Side-chain swaps in a nanobody against a Photobacterium KTSC domain-containing protein

Target, the KTSC domain-containing protein: MINWITVESNSIRKVGYNETKNELYVDMGQRQPYCVFSEVSKYAFYHFASAESIEDHFNSHIKPVYSQVIV

Starting nanobody (VHH): ELQLVESGGGLVQAGGSLTVSCAASGDTSGITAMGWSRQAPGKERELVAEISNSGEANYADTVKGRFTISRDNAKNTLYLQMNSLKPEDTAMYYCAAYVRIGPNEFVIHWGQGTQVTVSG

A model of the two together, with the target as the first chain:
């Protein structure tokens, strides 16, 4: 089960977390597939969802840090 | 409509202690978790601590062992007990509520903040 937080961003519509798999989901909108990242802690999810700039946090603290899962 | 009002901020000397509070009022039935974030001048906002309805808490590494988040569900009030304060803890502290708006969809509702200043 994925719990989604709707965020305010130009390119990211919502961020989701699967507690069972420790997977972070990023909805890029515009009918794009979700980006999925593995080994993401619950703290890291909430930290991301709470960021002042969702896009900046994604590009600096998510994409370069976590491995993307093939869906 | 949900309202979050922080209080308890102020000036404290390094090594001191302070508790900040966040009172939730209005439509609180959708709240599933609450947390504290802080922002110092010129810095990005940092998640300090988060606590779920079940009482499970998570902390930033920078505050572990010094800060304790707690929640009084009967009063709909969130607390952050801050001990061993450092000048680096100086920031505006914001209350956040994670509110359900659909079966698996949530939004973050923010308070207006309370200033904590730690002088060395």
């Amino acid at each position: 089960m994925i719990n989604w937080i709707t965020v305010e961003s130009n390119s990211i519509r919502k961020v989701g977390y699967n507690e069972t798999k420790n997977e972070l989901y990023v909805d890029m909108g515009q009918r794009q597939p979700y980006c999925v990242f593995s080994e993401v802690s619950k703290y890291a999810f909430y930290h991301f969802a709470s960021a002042e700039s969702i896009e900046d946090h994604f590009n600096s603290h998510i994409k370069p840090v976590y491995s993307q899962v093939i869906v | 409509e949900l309202q979050l009002v922080e209080s308890g901020g102020g000036l404290v000397q390094a090594g001191g202690s302070l508790t900040v509070s966040c009172a939730a009022s209005g439509d609180t039935s959708g709240i599933t978790a609450m947390g504290w974030s802080r922002q110092a001048p010129g810095k990005e906002r940092e998640l300090v601590a988060e606590i779920s309805n079940s009482g499970e808490a998570n902390y930033a590494d920078t505050v572990k062992g010094r800060f304790t988040i707690s929640r009084d569900n009967a009063k709909n009030t969130l607390y952050l007990q801050m001990n061993s304060l450092k000048p680096e803890d100086t920031a505006m502290y914001y209350c956040a509520a994670y509110v359900r708006i659909g079966p698996n969809e949530f939004v973050i509702h923010w308070g207006q903040g309370t200033q904590v200043t730690v002088s060395g």

Residues are numbered sequentially along each chain, without an antibody numbering scheme. The site combines a helix and a strand of the target. On the helix, the binder's framework L47 rests against target Y43, Y46 and H47, while its Q39, R45 and W110 meet the stretch from target S50 to E52. Along the strand, the binder's CDR3 residues N104 and F106 pair backbone to backbone with target W4, and F106 also with T6. Binder Y98 and I108 bridge the two surfaces.

Every complex here is a computed model, and every outcome is a prediction drawn from such models rather than a measurement. Each mutant is compared with the parent, the best design so far.

1. E105→R and V107→F, both in CDR3, make predicted binding far weaker. The original residues only graze the target strand between W4 and T6, and the mutant cannot be placed reliably. Reversed charge or added bulk may disturb the strand pairing, but the two effects cannot be separated.

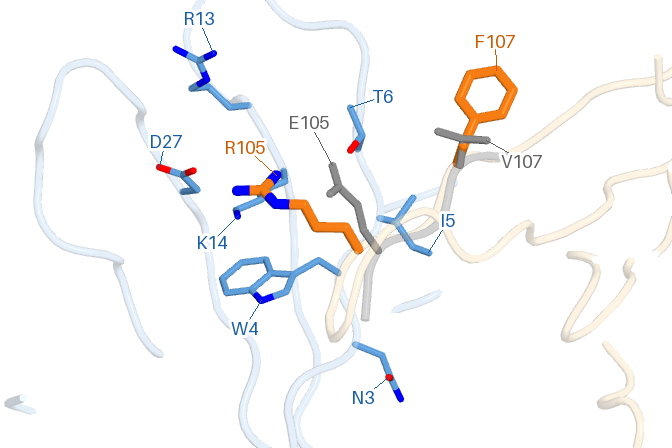
E105→R and V107→F laid onto the parent's pose near target W4, I5 and T6, with old side chains gray, new ones orange and target residues blue. These views use one predicted model apiece and draw its polar contacts as dashes; the text goes by what most predictions agree on, which may be fewer bonds.

2. With Y98→G in CDR3, predicted affinity falls steeply. The tyrosine lies against target I5 and Y46 and hydrogen bonds to S50, whereas the glycine mutant has no dependable pose. Removing the side chain probably leaves a hole between strand and helix, and may loosen the loop.

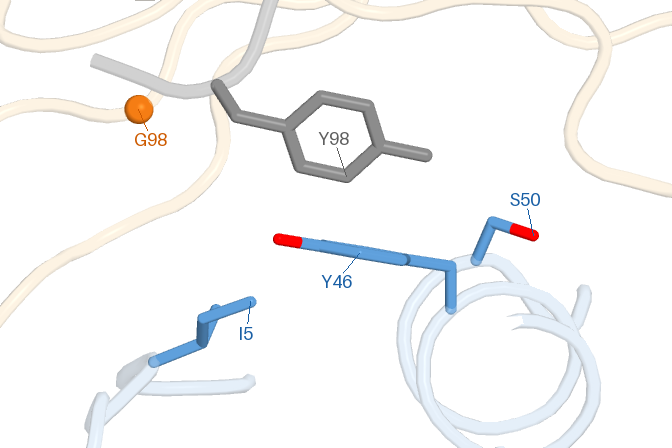
Y98→G with target I5, Y46 and S50.

3. Pairing E50→K in CDR2 with E105→Y gives weaker predicted binding. Binder E50 sits against target Y46, and E105 brushes target W4 and T6. The mutant's placement is too uncertain to show what either new side chain does.

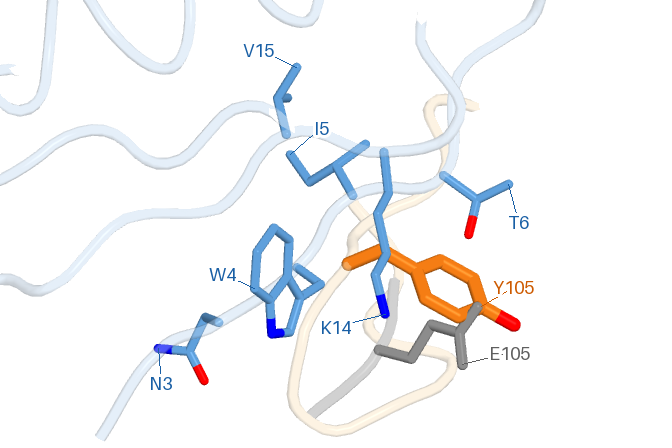
E105→Y laid onto the parent's pose near target W4, I5 and T6.

4. N58→K in CDR2 lowers predicted affinity. The asparagine lies at the edge of target K42 and Y43, and no trustworthy pose emerges for the lysine. Repulsion from target K42 is a plausible cause.

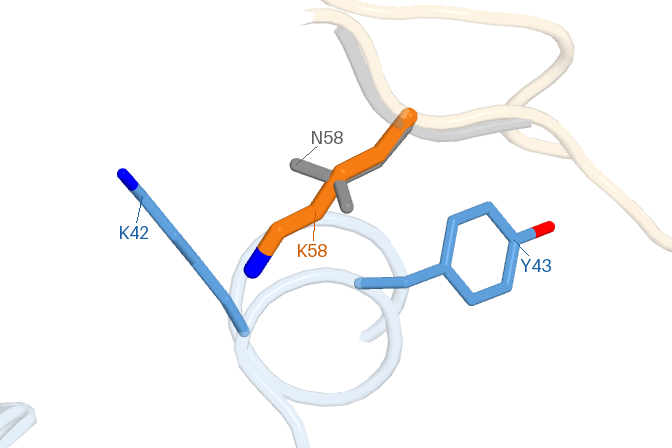
N58→K laid onto the parent's pose beside target K42 and Y43.

5. Y98→I leaves predicted affinity about level, and the parent stays. The binder docks differently, with isoleucine against target K42, Y43 and Y46 instead of bridging I5 and Y46. A hydrophobic side chain seems better tolerated than glycine, though the altered pose means it is no direct stand-in for the ring.

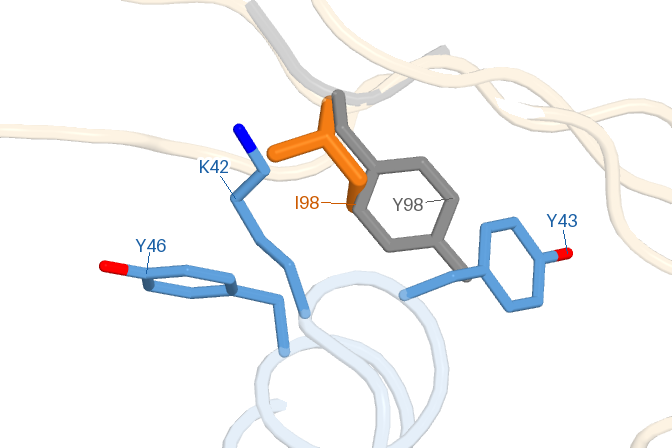
Y98→I with target K42, Y43 and Y46, the parent laid onto the mutant's pose.

6. With E50→V, predicted affinity rises, and this mutant becomes the parent. Both side chains contact target Y46, but valine offers the ring a nonpolar surface and probably avoids the cost of partly burying a charge. Nearby, binder I108 gains contact with target S50, while binder Y98 loses its hydrogen bond to that serine.

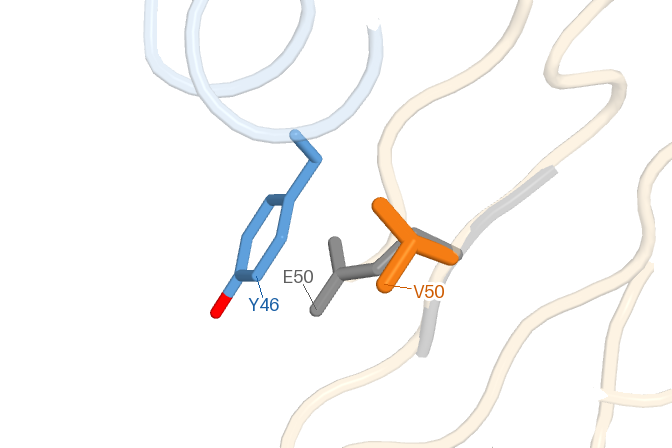
E50→V with target Y46.

7. V50→T weakens predicted binding. Threonine has nearly the shape of valine, yet it keeps no steady contact with target Y46, and binder I108 slips away from target S50. Trading a methyl for a hydroxyl is a small change, so the result suggests that this spot prefers nonpolar atoms.

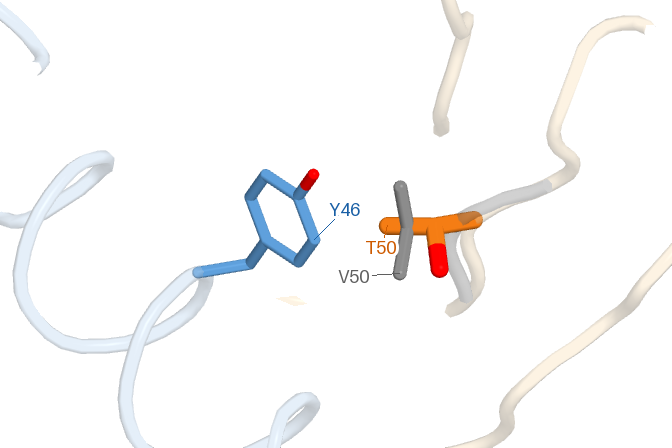
V50→T with target Y46.

8. When V50→E is combined with E56→D in CDR2, predicted affinity falls. Glutamate returns to target Y46, undoing the swap of mutant 6, and the shorter aspartate loses the salt bridge that binder E56 makes with target K42. Both may contribute.

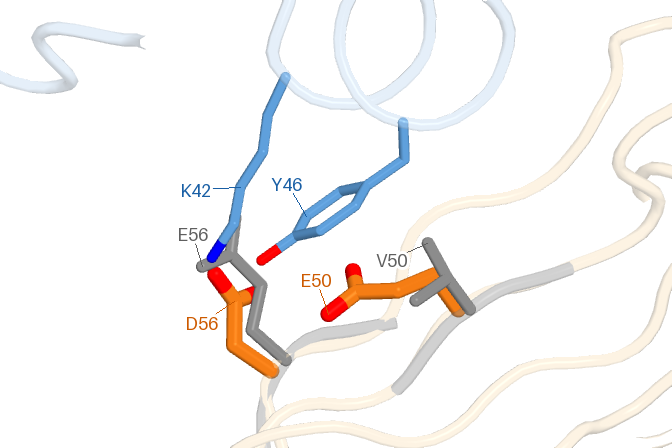
V50→E and E56→D with target K42 and Y46.

9. For I108→R in CDR3, predicted binding is weaker. Isoleucine nestles against target I5, A49 and S50, while arginine only hydrogen bonds to the A49 backbone. Binder Y98 regains its bond to target S50, but binder R45 lets go of target S50 and E52. The new polar contacts apparently do not repay these losses.

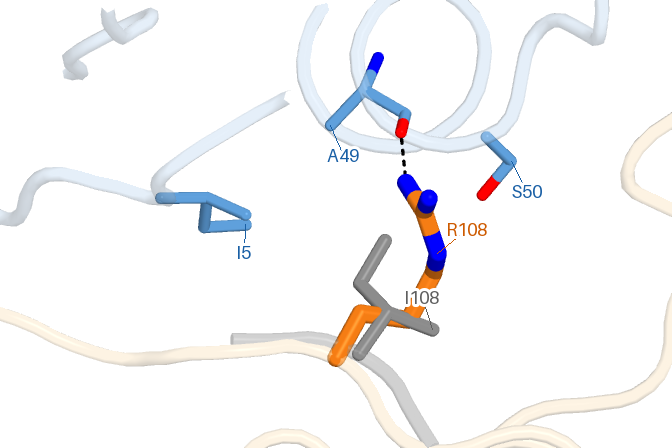
I108→R with target I5, A49 and S50.

10. Y98→N together with N104→S sends predicted affinity sharply down. In the parent, Y98 bridges target I5 and Y46, and N104 touches target M1 and pairs with the W4 backbone. The mutant has no reliable pose. Losing the large side chain at 98 would echo mutant 2, but the serine may share the blame.

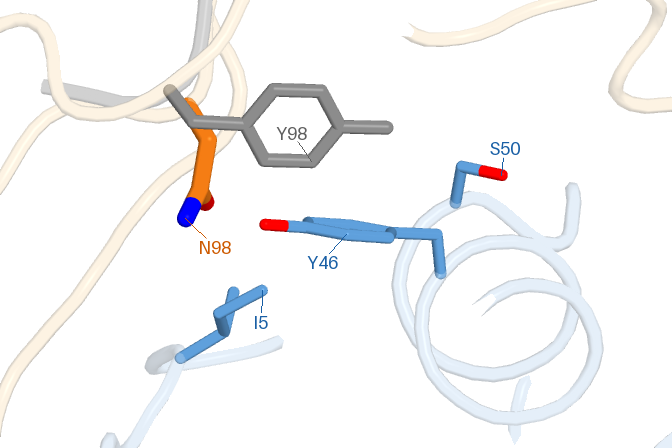
Y98→N laid onto the parent's pose near target I5, Y46 and S50.

11. After Y98→F, predicted binding is essentially unchanged, so tyrosine is kept. Phenylalanine covers the same target residues, I5 and Y46. In this parent, the ring appears to do the work and the hydroxyl to add little.

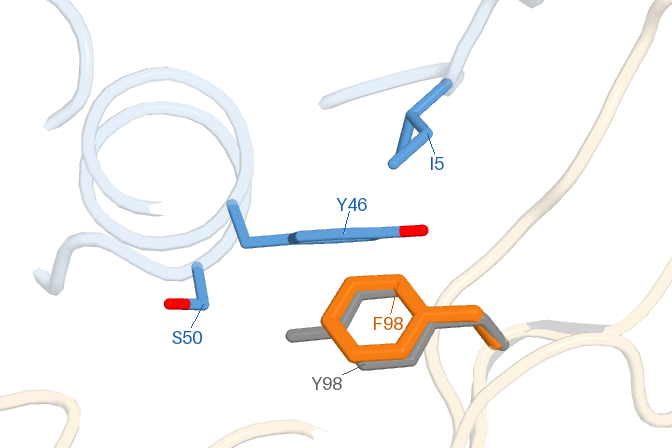
Y98→F with target I5, Y46 and S50.

12. V50→M and F106→H give stronger predicted binding, and both pass into the new parent. Methionine keeps a nonpolar contact with target Y46. Histidine gives up the phenylalanine's contact with target N3, preserves the backbone pairing with W4 and T6, and adds a side-chain hydrogen bond to the W4 backbone. Binder E105 now leans on target W4, and target S50 regains binder Y98 while losing I108. The extra bond to the strand may help, but neither swap is tested alone.

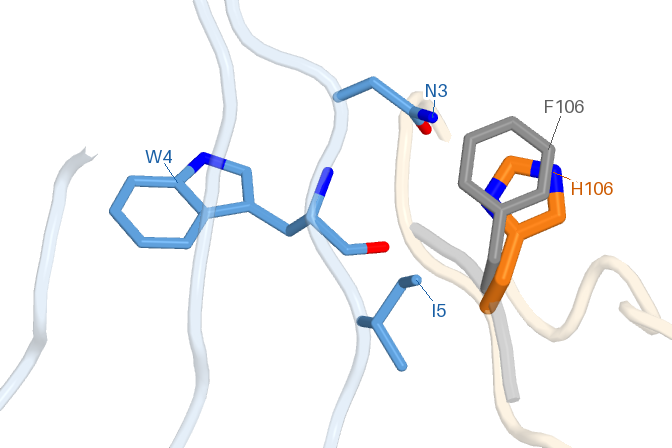
F106→H with target N3, W4 and I5.

13. M50→V with R100→E in CDR3 raises predicted affinity, making this the parent. Valine meets target Y46 as methionine does. Binder I108 shifts from target A49 to S50, and binder Y98 loses its bond to S50. Neither arginine nor glutamate at 100 holds a steady target contact, so the contacts do not readily explain the gain.

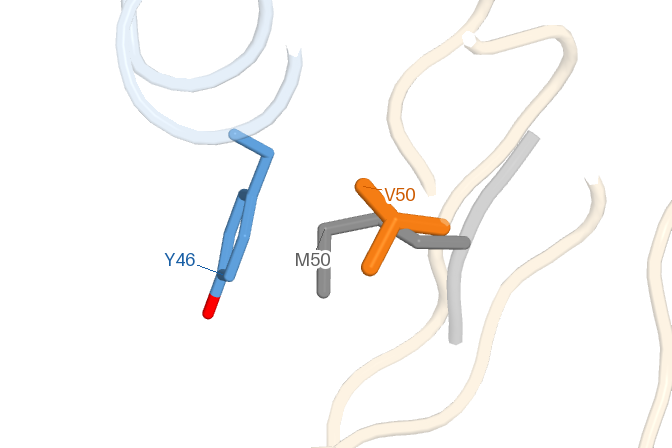
M50→V with target Y46.

14. With N104→R and V107→L, predicted binding is much weaker. The binder takes another pose: position 104 leaves target W4 for V65, and position 107 goes from skimming target T6 to skimming H47. Loss of the pairing at the strand is a likely reason.

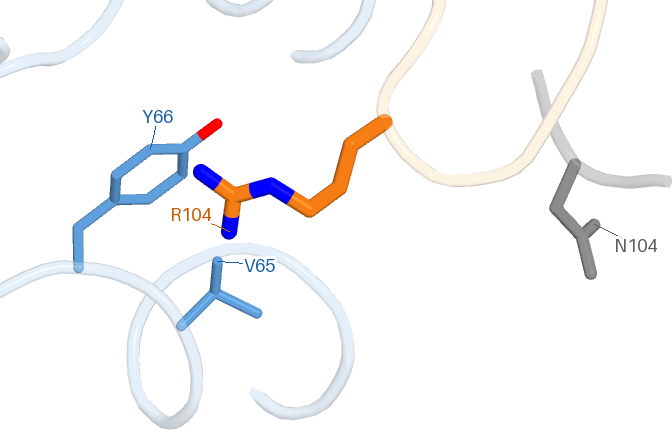
N104→R with target V65 and Y66, the parent laid onto the mutant's pose.

15. V50→T plus N104→D causes a large fall in predicted affinity. The two positions keep their contacts with target Y46 and W4, while binder N58 loses target K42 and binder I108 moves from target S50 to A49. These modest shifts hardly account for the size of the drop. Threonine is unfavorable alone in mutant 7, and a new charge at 104 may add to the cost.

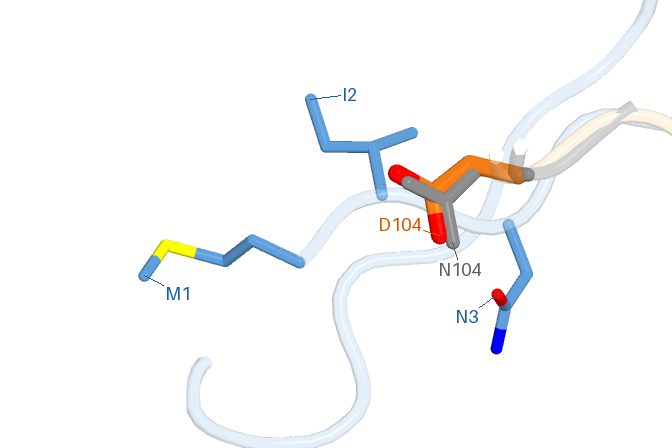
N104→D with target M1, I2 and N3.

16. Combining Y98→F and H106→F makes predicted binding far weaker. Binder F98 still bridges target I5 and Y46. Binder F106 recovers target N3 but cannot make histidine's side-chain bond to W4, and binder N58 and E105 lose target K42 and T6, respectively. Because Y98→F alone is neutral in mutant 11, losing histidine is the likelier cause, although that comparison uses an earlier parent.

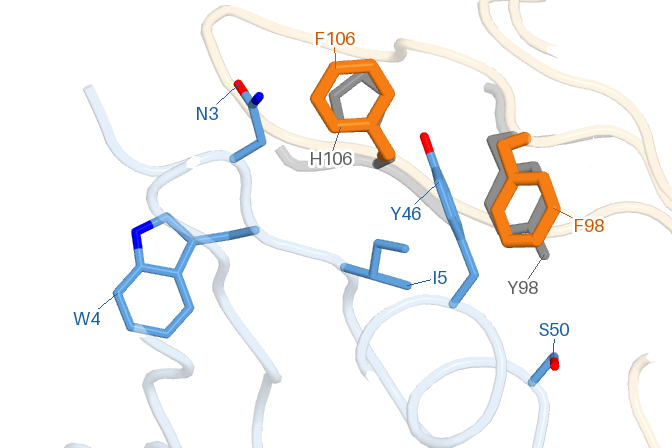
Y98→F and H106→F with target N3, W4, I5, Y46 and S50.

17. With E105→Y and V107→L, predicted affinity drops heavily. The parent's E105 hydrogen bonds to target T6, which its V107 lightly touches, and the mutant cannot be docked with confidence. As in mutant 1, enlarging both residues while removing the glutamate may upset the strand pairing.

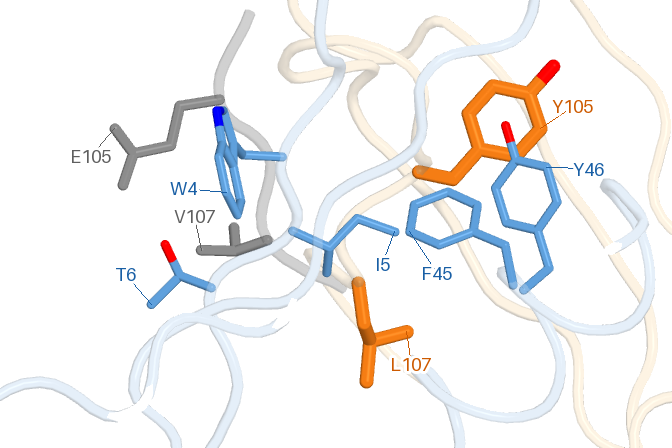
E105→Y and V107→L laid onto the parent's pose near target W4, I5, T6, F45 and Y46.

The best design is mutant 13, which carries E50→V, R100→E and F106→H and has far stronger predicted binding than the start.

Final nanobody: ELQLVESGGGLVQAGGSLTVSCAASGDTSGITAMGWSRQAPGKERELVAVISNSGEANYADTVKGRFTISRDNAKNTLYLQMNSLKPEDTAMYYCAAYVEIGPNEHVIHWGQGTQVTVSG

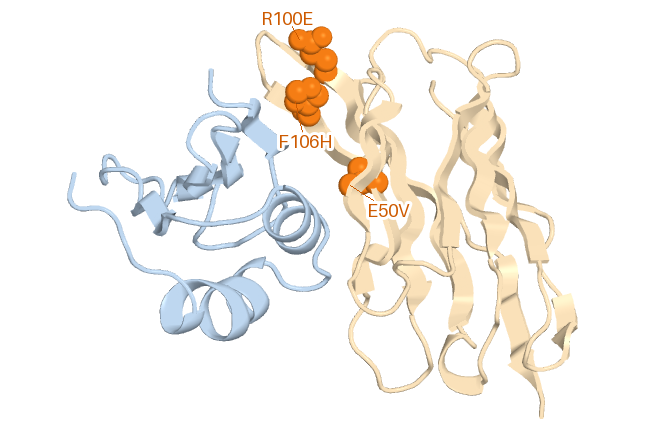
The whole final complex, with the target pale blue, the binder pale orange and the side chains that differ from the start as orange spheres.

The predictions favor a binder that holds the target's helix and strand together. Around target Y43 and Y46, that means nonpolar surface from binder L47, A60 and position 50, where valine does better than glutamate or threonine. An aromatic ring at binder 98 and isoleucine at 108 link target I5 to the helix. Along target W4 to T6, the models favor backbone pairing through binder 104 and 106, apparently helped by histidine at 106, with E105 bonding to target T6. Polar contacts complete the modeled interface: binder E56 with target K42, binder E44 with target H61, and binder Q39 and R45 around target S50 and E52.

The predictions argue against polar residues at binder 50, small ones at 98, lysine at 58 and arginine at 108. They also disfavor replacing N104 or enlarging 105 and 107, though that evidence comes only from paired swaps.